Scientist: The target is NrdH-redoxin from Chloroflexota: MNTENQILFYGVNWCGDCKRSKQIFSEMQVPYVWYDLDKNSRAVEFVKSVNQGMRRVPTIVFPDGSMLMEPRDEVLRAKLQEFQR

The starting nanobody, numbered sequentially rather than by an antibody scheme, is: DVQLVESGGGLVQAGGSLRLSCAASGFTSEFDYMYWGRQAPGKGREWVSGIELFNGSKAYASSVKGRFTISRDNAKNTLYLQMNNLKPEDTALYYCAKKDYYRGGVEYWGQGTQVTVSS

This is the structural model for those sequences.
């Protein structure tokens, strides 16, 4: 699996915010690597560590190290537009 | 206290290679993000390449992809940048940086190491 220059999407399948964010990625045709917190205990540790101990989803990590946590739809769309250029 | 010290810069002919090292001291979490940036004379800072320590995910700016390789020696807490097929436009002060997500994204930067590529 090619992990270079990938957007990393941490979340769970049953979360409404995660579902909405995934739909935005799909609409904008932006690929991402999915990390399912229900199946990956190490990913849970990561999400908690970067969110002051809280399991905030979605947590989205960009190739340049910037991050969005539980973003509003308009914030996510703007960020993805930056990375498509 | 976190300190980052770069080394390995120098003067090299176009087409040549250099390997930069960044020795990190102080606390480094397995969840940190480490990266190389550069600043050419009279220009702004440019992100070059980064690595997510948690999962080893690597990324490169389009201008260096295929020529530069980022890597890390976990045992030595050292970040590397292998630079091949160097071009005059790669001339810059190269700095190592660490982003501490655990502390709200606080960044630590080294002093930098100069790379000069002559024609």
């Amino acid at each position: 699996m090619n992990t270079e220059n990938q957007i990393l999407f941490y979340g769970v399948n049953w979360c409404g915010d995660c579902k909405r964010s995934k739909q935005i990625f799909s609409e904008m045709q932006v690929p991402y690597v999915w990390y399912d917190l229900d199946k990956n205990s190490r990913a849970v540790e990561f999400v908690k560590s970067v969110n002051q101990g809280m399991r905030r989803v979605p947590t989205i990590v960009f190739p340049d190290g910037s991050m969005l946590m539980e973003p509003r739809d308009e914030v996510l769309r703007a960020k993805l537009q930056e990375f498509q250029r | 206290d976190v300190q980052l010290v770069e080394s390995g810069g120098g003067l090299v002919q176009a087409g040549g290679s250099l390997r930069l090292s960044c020795a990190a001291s102080g606390f480094t979490s397995e969840f940190d993000y480490m990266y190389w940036g550069r600043q050419a004379p009279g220009k702004g800072r440019e992100w070059v390449s980064g690595i997510e320590l948690f999962n080893g995910s690597k990324a490169y700016a389009s201008s260096v992809k295929g020529r530069f390789t980022i890597s890390r020696d976990n045992a030595k807490n050292t970040l590397y940048l292998q630079m091949n097929n160097l071009k005059p436009e790669d001339t810059a002060l190269y700095y190592c940086a660490k982003k501490d997500y655990y502390r709200g994204g606080v960044e630590y930067w080294g002093q930098g190491t100069q790379v000069t590529v002559s024609s």

Colleague: Every structure and binding outcome here comes from computational prediction, not measurement.

Scientist: In terms of binding, is S57V an improvement or a regression over the starting design?

Colleague: Neither; it is predicted to perform on par. Ser57, in the binder's CDR2, hydrogen-bonds to the backbone of target Thr3. Valine gives up that bond and only grazes target Thr3, Gln6 and Leu8, while binder Phe54 picks up target Tyr10. The hydrogen bond seems dispensable, and the start remains the working design.

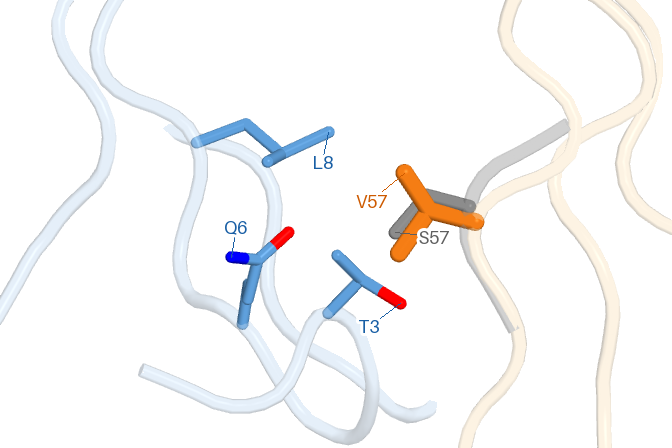
S57V is shown with the old side chain gray, the new one orange, and target Thr3, Gln6 and Leu8 blue. Here and below, any dashes link polar atoms that lie close in one sampled model; the description keeps to bonds found in a majority of the models.

Scientist: What's the verdict on Y101A?

Colleague: Unfavorable: much weaker predicted binding. Tyr101 in CDR3 lies against target Phe46, Val50, Gly65 and Met67 and hydrogen-bonds to the Gly65 backbone. With alanine, the binder cannot be placed reliably, probably because a methyl group cannot span that largely nonpolar patch. Tyrosine stays.

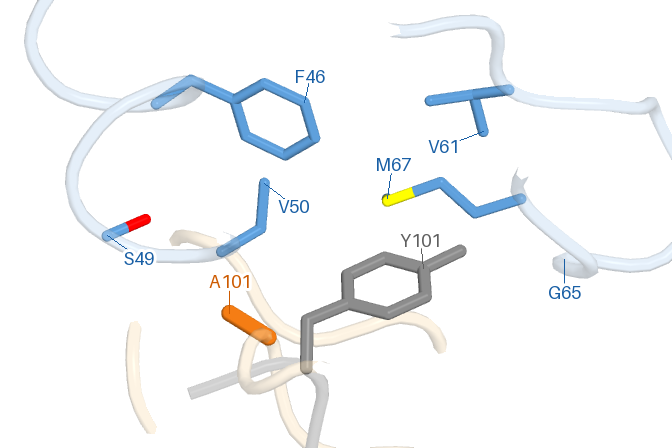
Y101A is laid onto the earlier pose beside target Phe46, Val50, Gly65 and Met67.

Scientist: How does K99V affect recognition of the target?

Colleague: Predicted recognition suffers badly. Lys99 in CDR3 only brushes target Gly65 and Ser66, yet the valine variant has no dependable bound arrangement. Such light contacts don't explain so large a loss. Lysine may support the loop's shape, and it is kept.

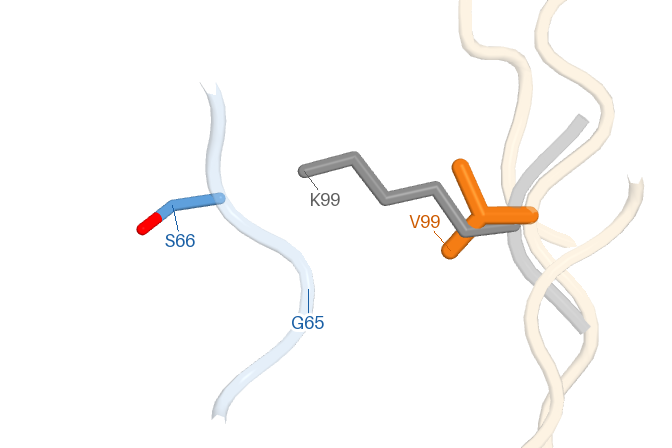
K99V is laid onto the earlier pose near target Gly65 and Ser66.

Scientist: Is binding lower or higher after E52I/S57V?

Colleague: Higher, by prediction, and this becomes the working design. In CDR2, Glu52 hardly reaches target Phe46 and Val61, whereas Ile52 settles against Leu8 on a target strand. Binder Val57 again loses the bond to target Thr3. Since S57V alone makes no real difference, E52I is the likely source of the gain, plausibly by removing a charge from nonpolar surroundings.

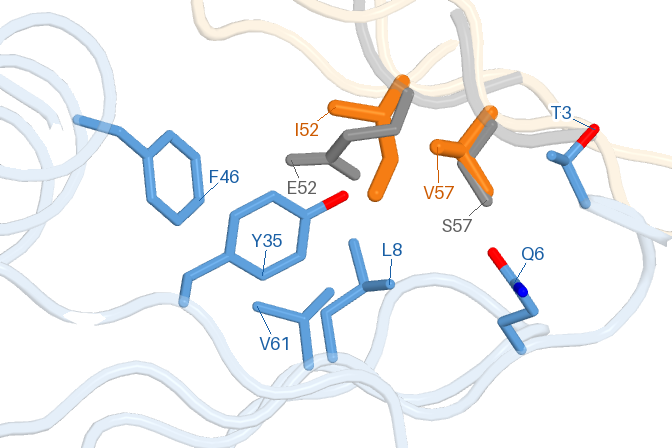
E52I/S57V is shown with target Thr3, Leu8, Phe46 and Val61.

Scientist: Is F31L an improvement or a regression over that design?

Colleague: A predicted regression, so phenylalanine stays. Phe31 in CDR1 covers Glu45, Phe46 and Ser49 on a target helix. Leucine keeps the last two but loses Glu45, suggesting that a broad, flat ring suits this surface better than a smaller branched chain.

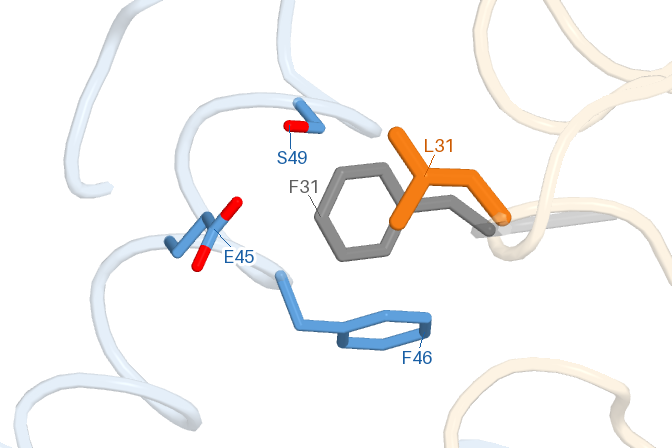
F31L is shown against target Glu45, Phe46 and Ser49.

Scientist: What's the binding verdict on Y33D?

Colleague: Unfavorable: far weaker modelled binding, so it is dropped. Tyr33 in CDR1 hydrogen-bonds to the backbone of target Pro63 and Asp64 and rests on Asp64 and Gly65. The aspartate variant yields no trustworthy placement. Its side chain is probably too short, and target Asp64 may repel its charge.

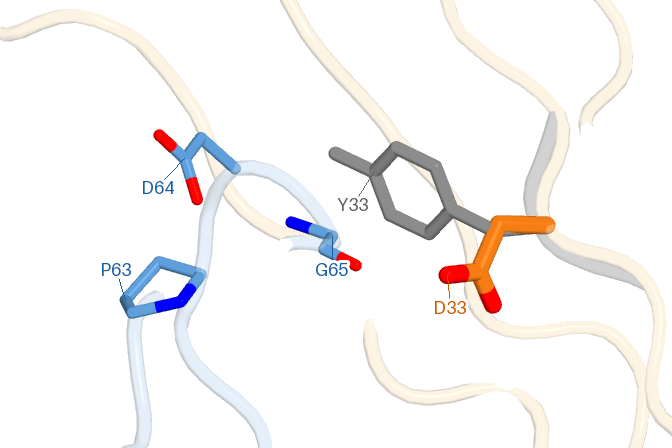
Y33D is laid onto the earlier pose beside target Pro63, Asp64 and Gly65.

Scientist: What does F31Y/A59I do to recognition?

Colleague: Recognition is predicted to suffer greatly, and neither substitution is kept. Binder Phe31 normally meets the target helix, and Ala59 in CDR2 fits against target Asn5 and Pro63. No convincing complex emerges for the pair. The added hydroxyl or the bulkier isoleucine could crowd the interface, but this variant cannot tell us which.

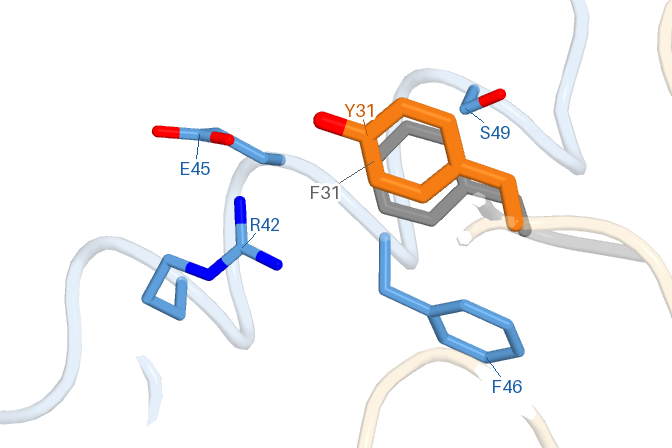
F31Y is laid onto the earlier pose near target Arg42, Glu45, Phe46 and Ser49.

Scientist: Is binding lower or higher after N55V?

Colleague: Higher in the prediction, so it joins the working design. Asn55 in CDR2 skims target Leu8 and Tyr35, while valine packs against the Tyr35 ring. A compact nonpolar group seems to suit that aromatic surface, even though binder Tyr101 loses its contact with target Phe46.

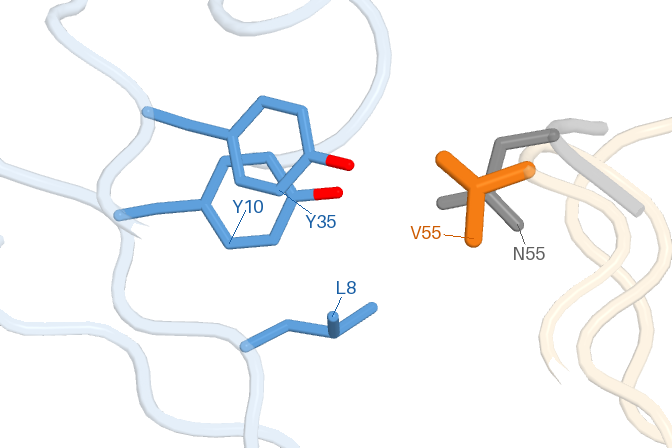
N55V is shown with target Leu8, Tyr10 and Tyr35.

Scientist: At the same position, is V55F an improvement or a regression?

Colleague: A regression in computed binding. Phenylalanine reaches target Tyr10 and Phe46 as well as Tyr35, and binder Val57 gains target Leu8. However, binder Ile52 loses target Leu8, and binder Phe54 loses target Phe46. The ring apparently makes its contacts at its neighbours' expense, so valine stays.

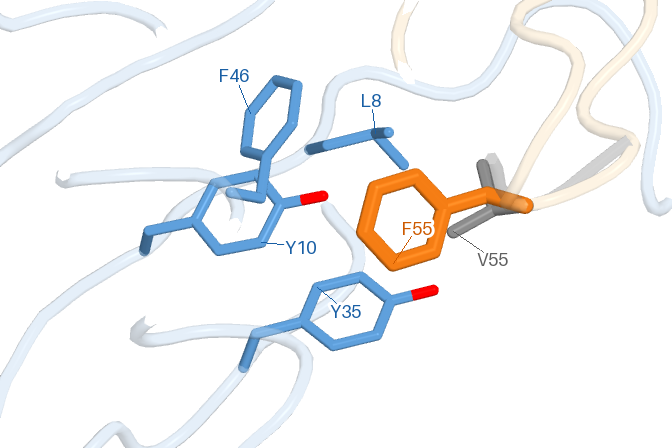
V55F is shown among target Leu8, Tyr10, Tyr35 and Phe46.

Scientist: What's the verdict on Y101S?

Colleague: Unfavorable: binding is expected to be much weaker. Binder Tyr101 covers target Val50, Gly65 and Met67 and bonds to the Gly65 backbone, but serine manages only a glancing contact with Val50. A hydroxyl seems of little use without the ring's reach and surface. Tyrosine remains.

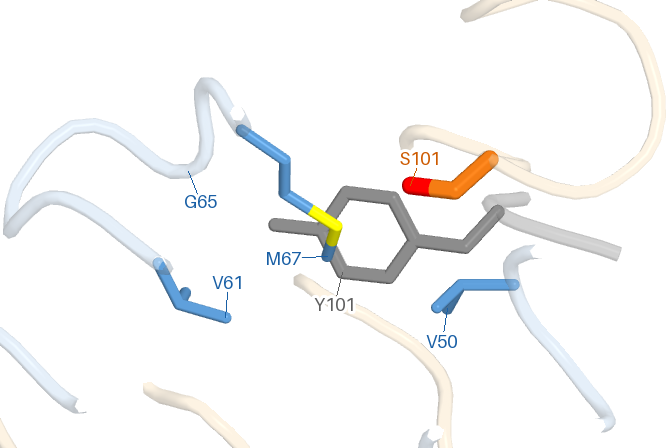
Y101S is shown with target Val50, Val61, Gly65 and Met67.

Scientist: How well is the target recognised after Y33Q?

Colleague: Modelled recognition suffers severely, so it is not kept. Glutamine abandons tyrosine's hold on the target's Pro63 to Gly65 loop and bonds to the backbone of target Ser49 instead. The binder shifts: its Phe54 and Tyr101 gain target Ala43 and Ser49 respectively, while its Phe31 and Ile52 lose target Ser49 and Leu8. This suggests that Tyr33 helps position the whole nanobody.

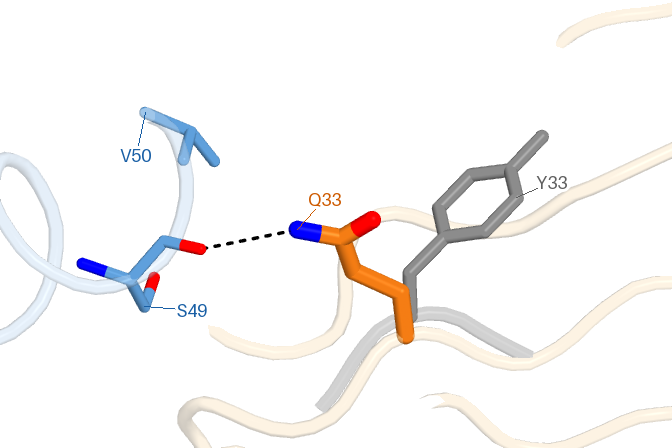
Y33Q is shown near target Ser49 and Val50, with the old binder laid onto the new pose.

Scientist: Is binding lower or higher after I52H?

Colleague: Neither; predicted binding is essentially the same. Histidine trades isoleucine's packing on target Leu8 for a hydrogen bond to the backbone of target Phe62. Binder Phe54 gains target Ala43, and binder Tyr33 loses its bond to target Asp64. The exchanges appear to balance, and the working design keeps isoleucine.

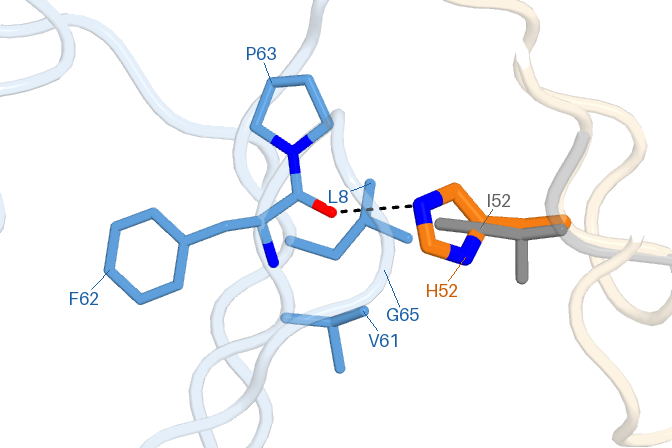
I52H is shown with target Leu8, Val61, Phe62 and Pro63.

Scientist: Is Y102S an improvement or a regression?

Colleague: A predicted improvement, and it is carried forward. Tyr102 in CDR3 leans on target Ser49, whereas serine only brushes Ser49 and Val50. Meanwhile, binder Ile52 gains packing on target Val61. Removing the ring may let the rest of the interface seat better.

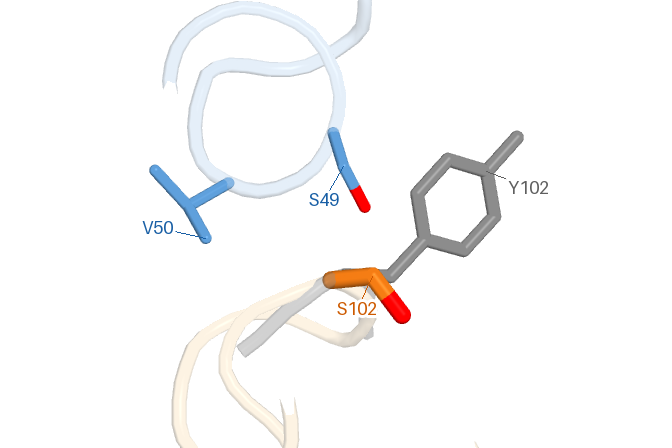
Y102S is shown beside target Ser49 and Val50.

Scientist: What's the verdict on Y33L?

Colleague: Unfavorable: far weaker computed binding, so tyrosine stays. Binder Tyr33 lies along target Pro63, Asp64 and Gly65 and bonds to the Pro63 backbone. With leucine, the binder's placement is uncertain. Nonpolar bulk alone seems insufficient for a loop that offers backbone hydrogen bonds.

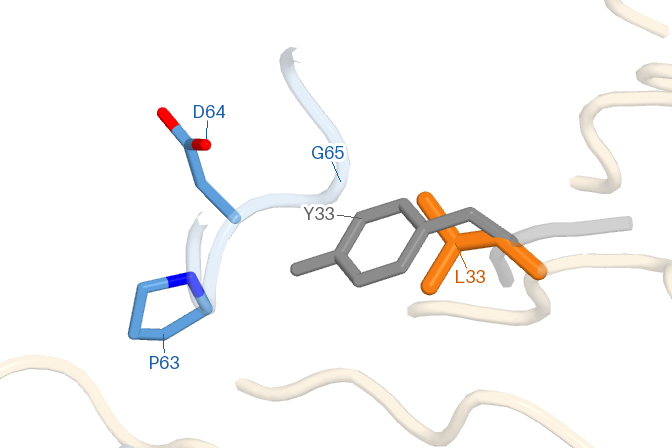
Y33L is shown with target Pro63, Asp64 and Gly65.

Scientist: What effect does K99H have on recognition?

Colleague: Predicted recognition suffers, so lysine is retained. Its faint contacts with target Gly65 and Ser66 give way to no consistent contact, and binder Ile52 loses target Val61. As with valine here, the effect may be indirect, through how CDR3 is held.

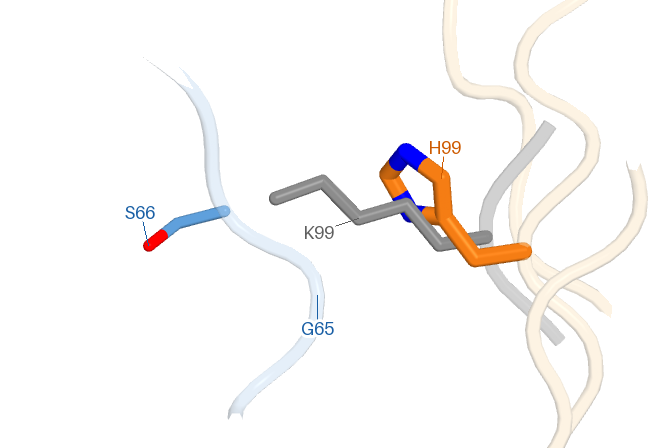
K99H is shown near target Gly65 and Ser66.

Scientist: Is binding lower or higher after A59H?

Colleague: Much lower, by prediction, so alanine stays. The methyl group of binder Ala59 nestles against target Asn5 and Pro63, and histidine leaves no well-defined complex. There is probably little room here, which would also fit the result for F31Y/A59I.

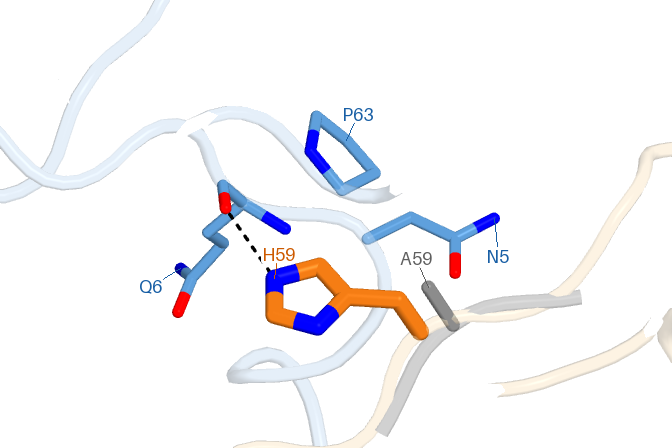
A59H is shown with target Asn5, Gln6 and Pro63.

Scientist: Is T28I an improvement or a regression?

Colleague: An improvement in modelled binding, and it enters the working design. Neither threonine nor isoleucine at this CDR1 position keeps a lasting contact with the target, so the contacts don't explain the gain.

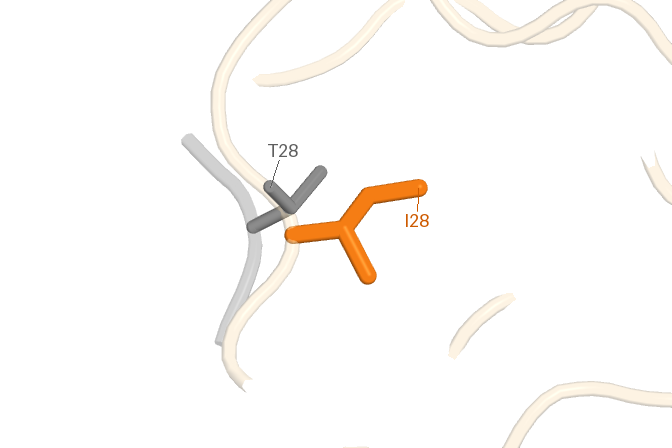
T28I is shown with no target residue close enough to draw.

Scientist: What's the verdict on I52F/S102R?

Colleague: Indifferent: no real change in predicted binding, so neither is adopted. Binder Phe52 keeps isoleucine's contacts with target Leu8 and Val61 and adds Phe62, Pro63 and Gly65. Binder Arg102 rests on target Ser49, which serine only grazes, while binder Tyr101 loses target Phe46. The broader contact brings no net benefit, and the two substitutions' effects cannot be separated.

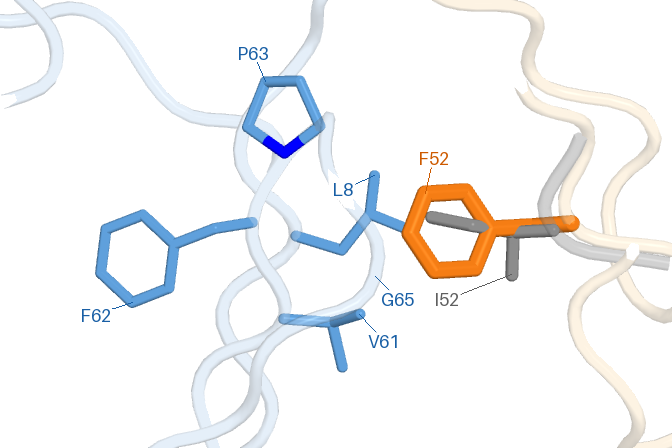
I52F is shown with target Leu8, Val61, Phe62, Pro63 and Gly65.

Scientist: Which design ranks best overall?

Colleague: The one carrying T28I/E52I/N55V/S57V/Y102S, which has a confidently modelled interface and is predicted to bind far better than the start. Its sequence is: DVQLVESGGGLVQAGGSLRLSCAASGFISEFDYMYWGRQAPGKGREWVSGIILFVGVKAYASSVKGRFTISRDNAKNTLYLQMNNLKPEDTALYYCAKKDYSRGGVEYWGQGTQVTVSS

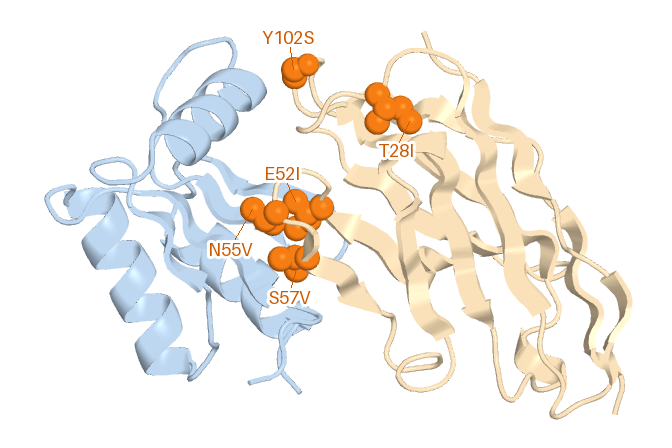
The final complex shows the target in pale blue and the binder in pale orange, with side chains that differ from the start as orange spheres.

Scientist: What does this target want from a binder?

Colleague: The predictions favor tyrosines at binder positions 33 and 101, each combining ring packing with hydrogen bonding to the backbone of the target's Pro63 to Gly65 stretch. Every replacement tried there costs heavily. Against the target helix, they prefer phenylalanine to leucine at binder position 31.

In CDR2, they favor an uncharged residue at 52, where isoleucine and histidine do equally well, a compact nonpolar valine at 55 against target Tyr35, and a small alanine at 59. Position 57 accepts serine or valine. Elsewhere in the binder, serine outranks tyrosine at 102, and Lys99 and Ile28 are preferred for reasons the contacts leave open.

Other binder contacts persist but are never varied. Glu30 forms a salt bridge with target Arg42, Phe54 lies on target Arg42 and Phe46, Trp47 meets target Pro63 and Asp64, and the backbones of Lys58 and Tyr60 bond to target Asn5.

The predictions argue against glutamate at binder position 52 and bulky side chains at 55 or 59. They also caution against adding contact for its own sake, since a larger residue can cost its neighbours their hold on the target.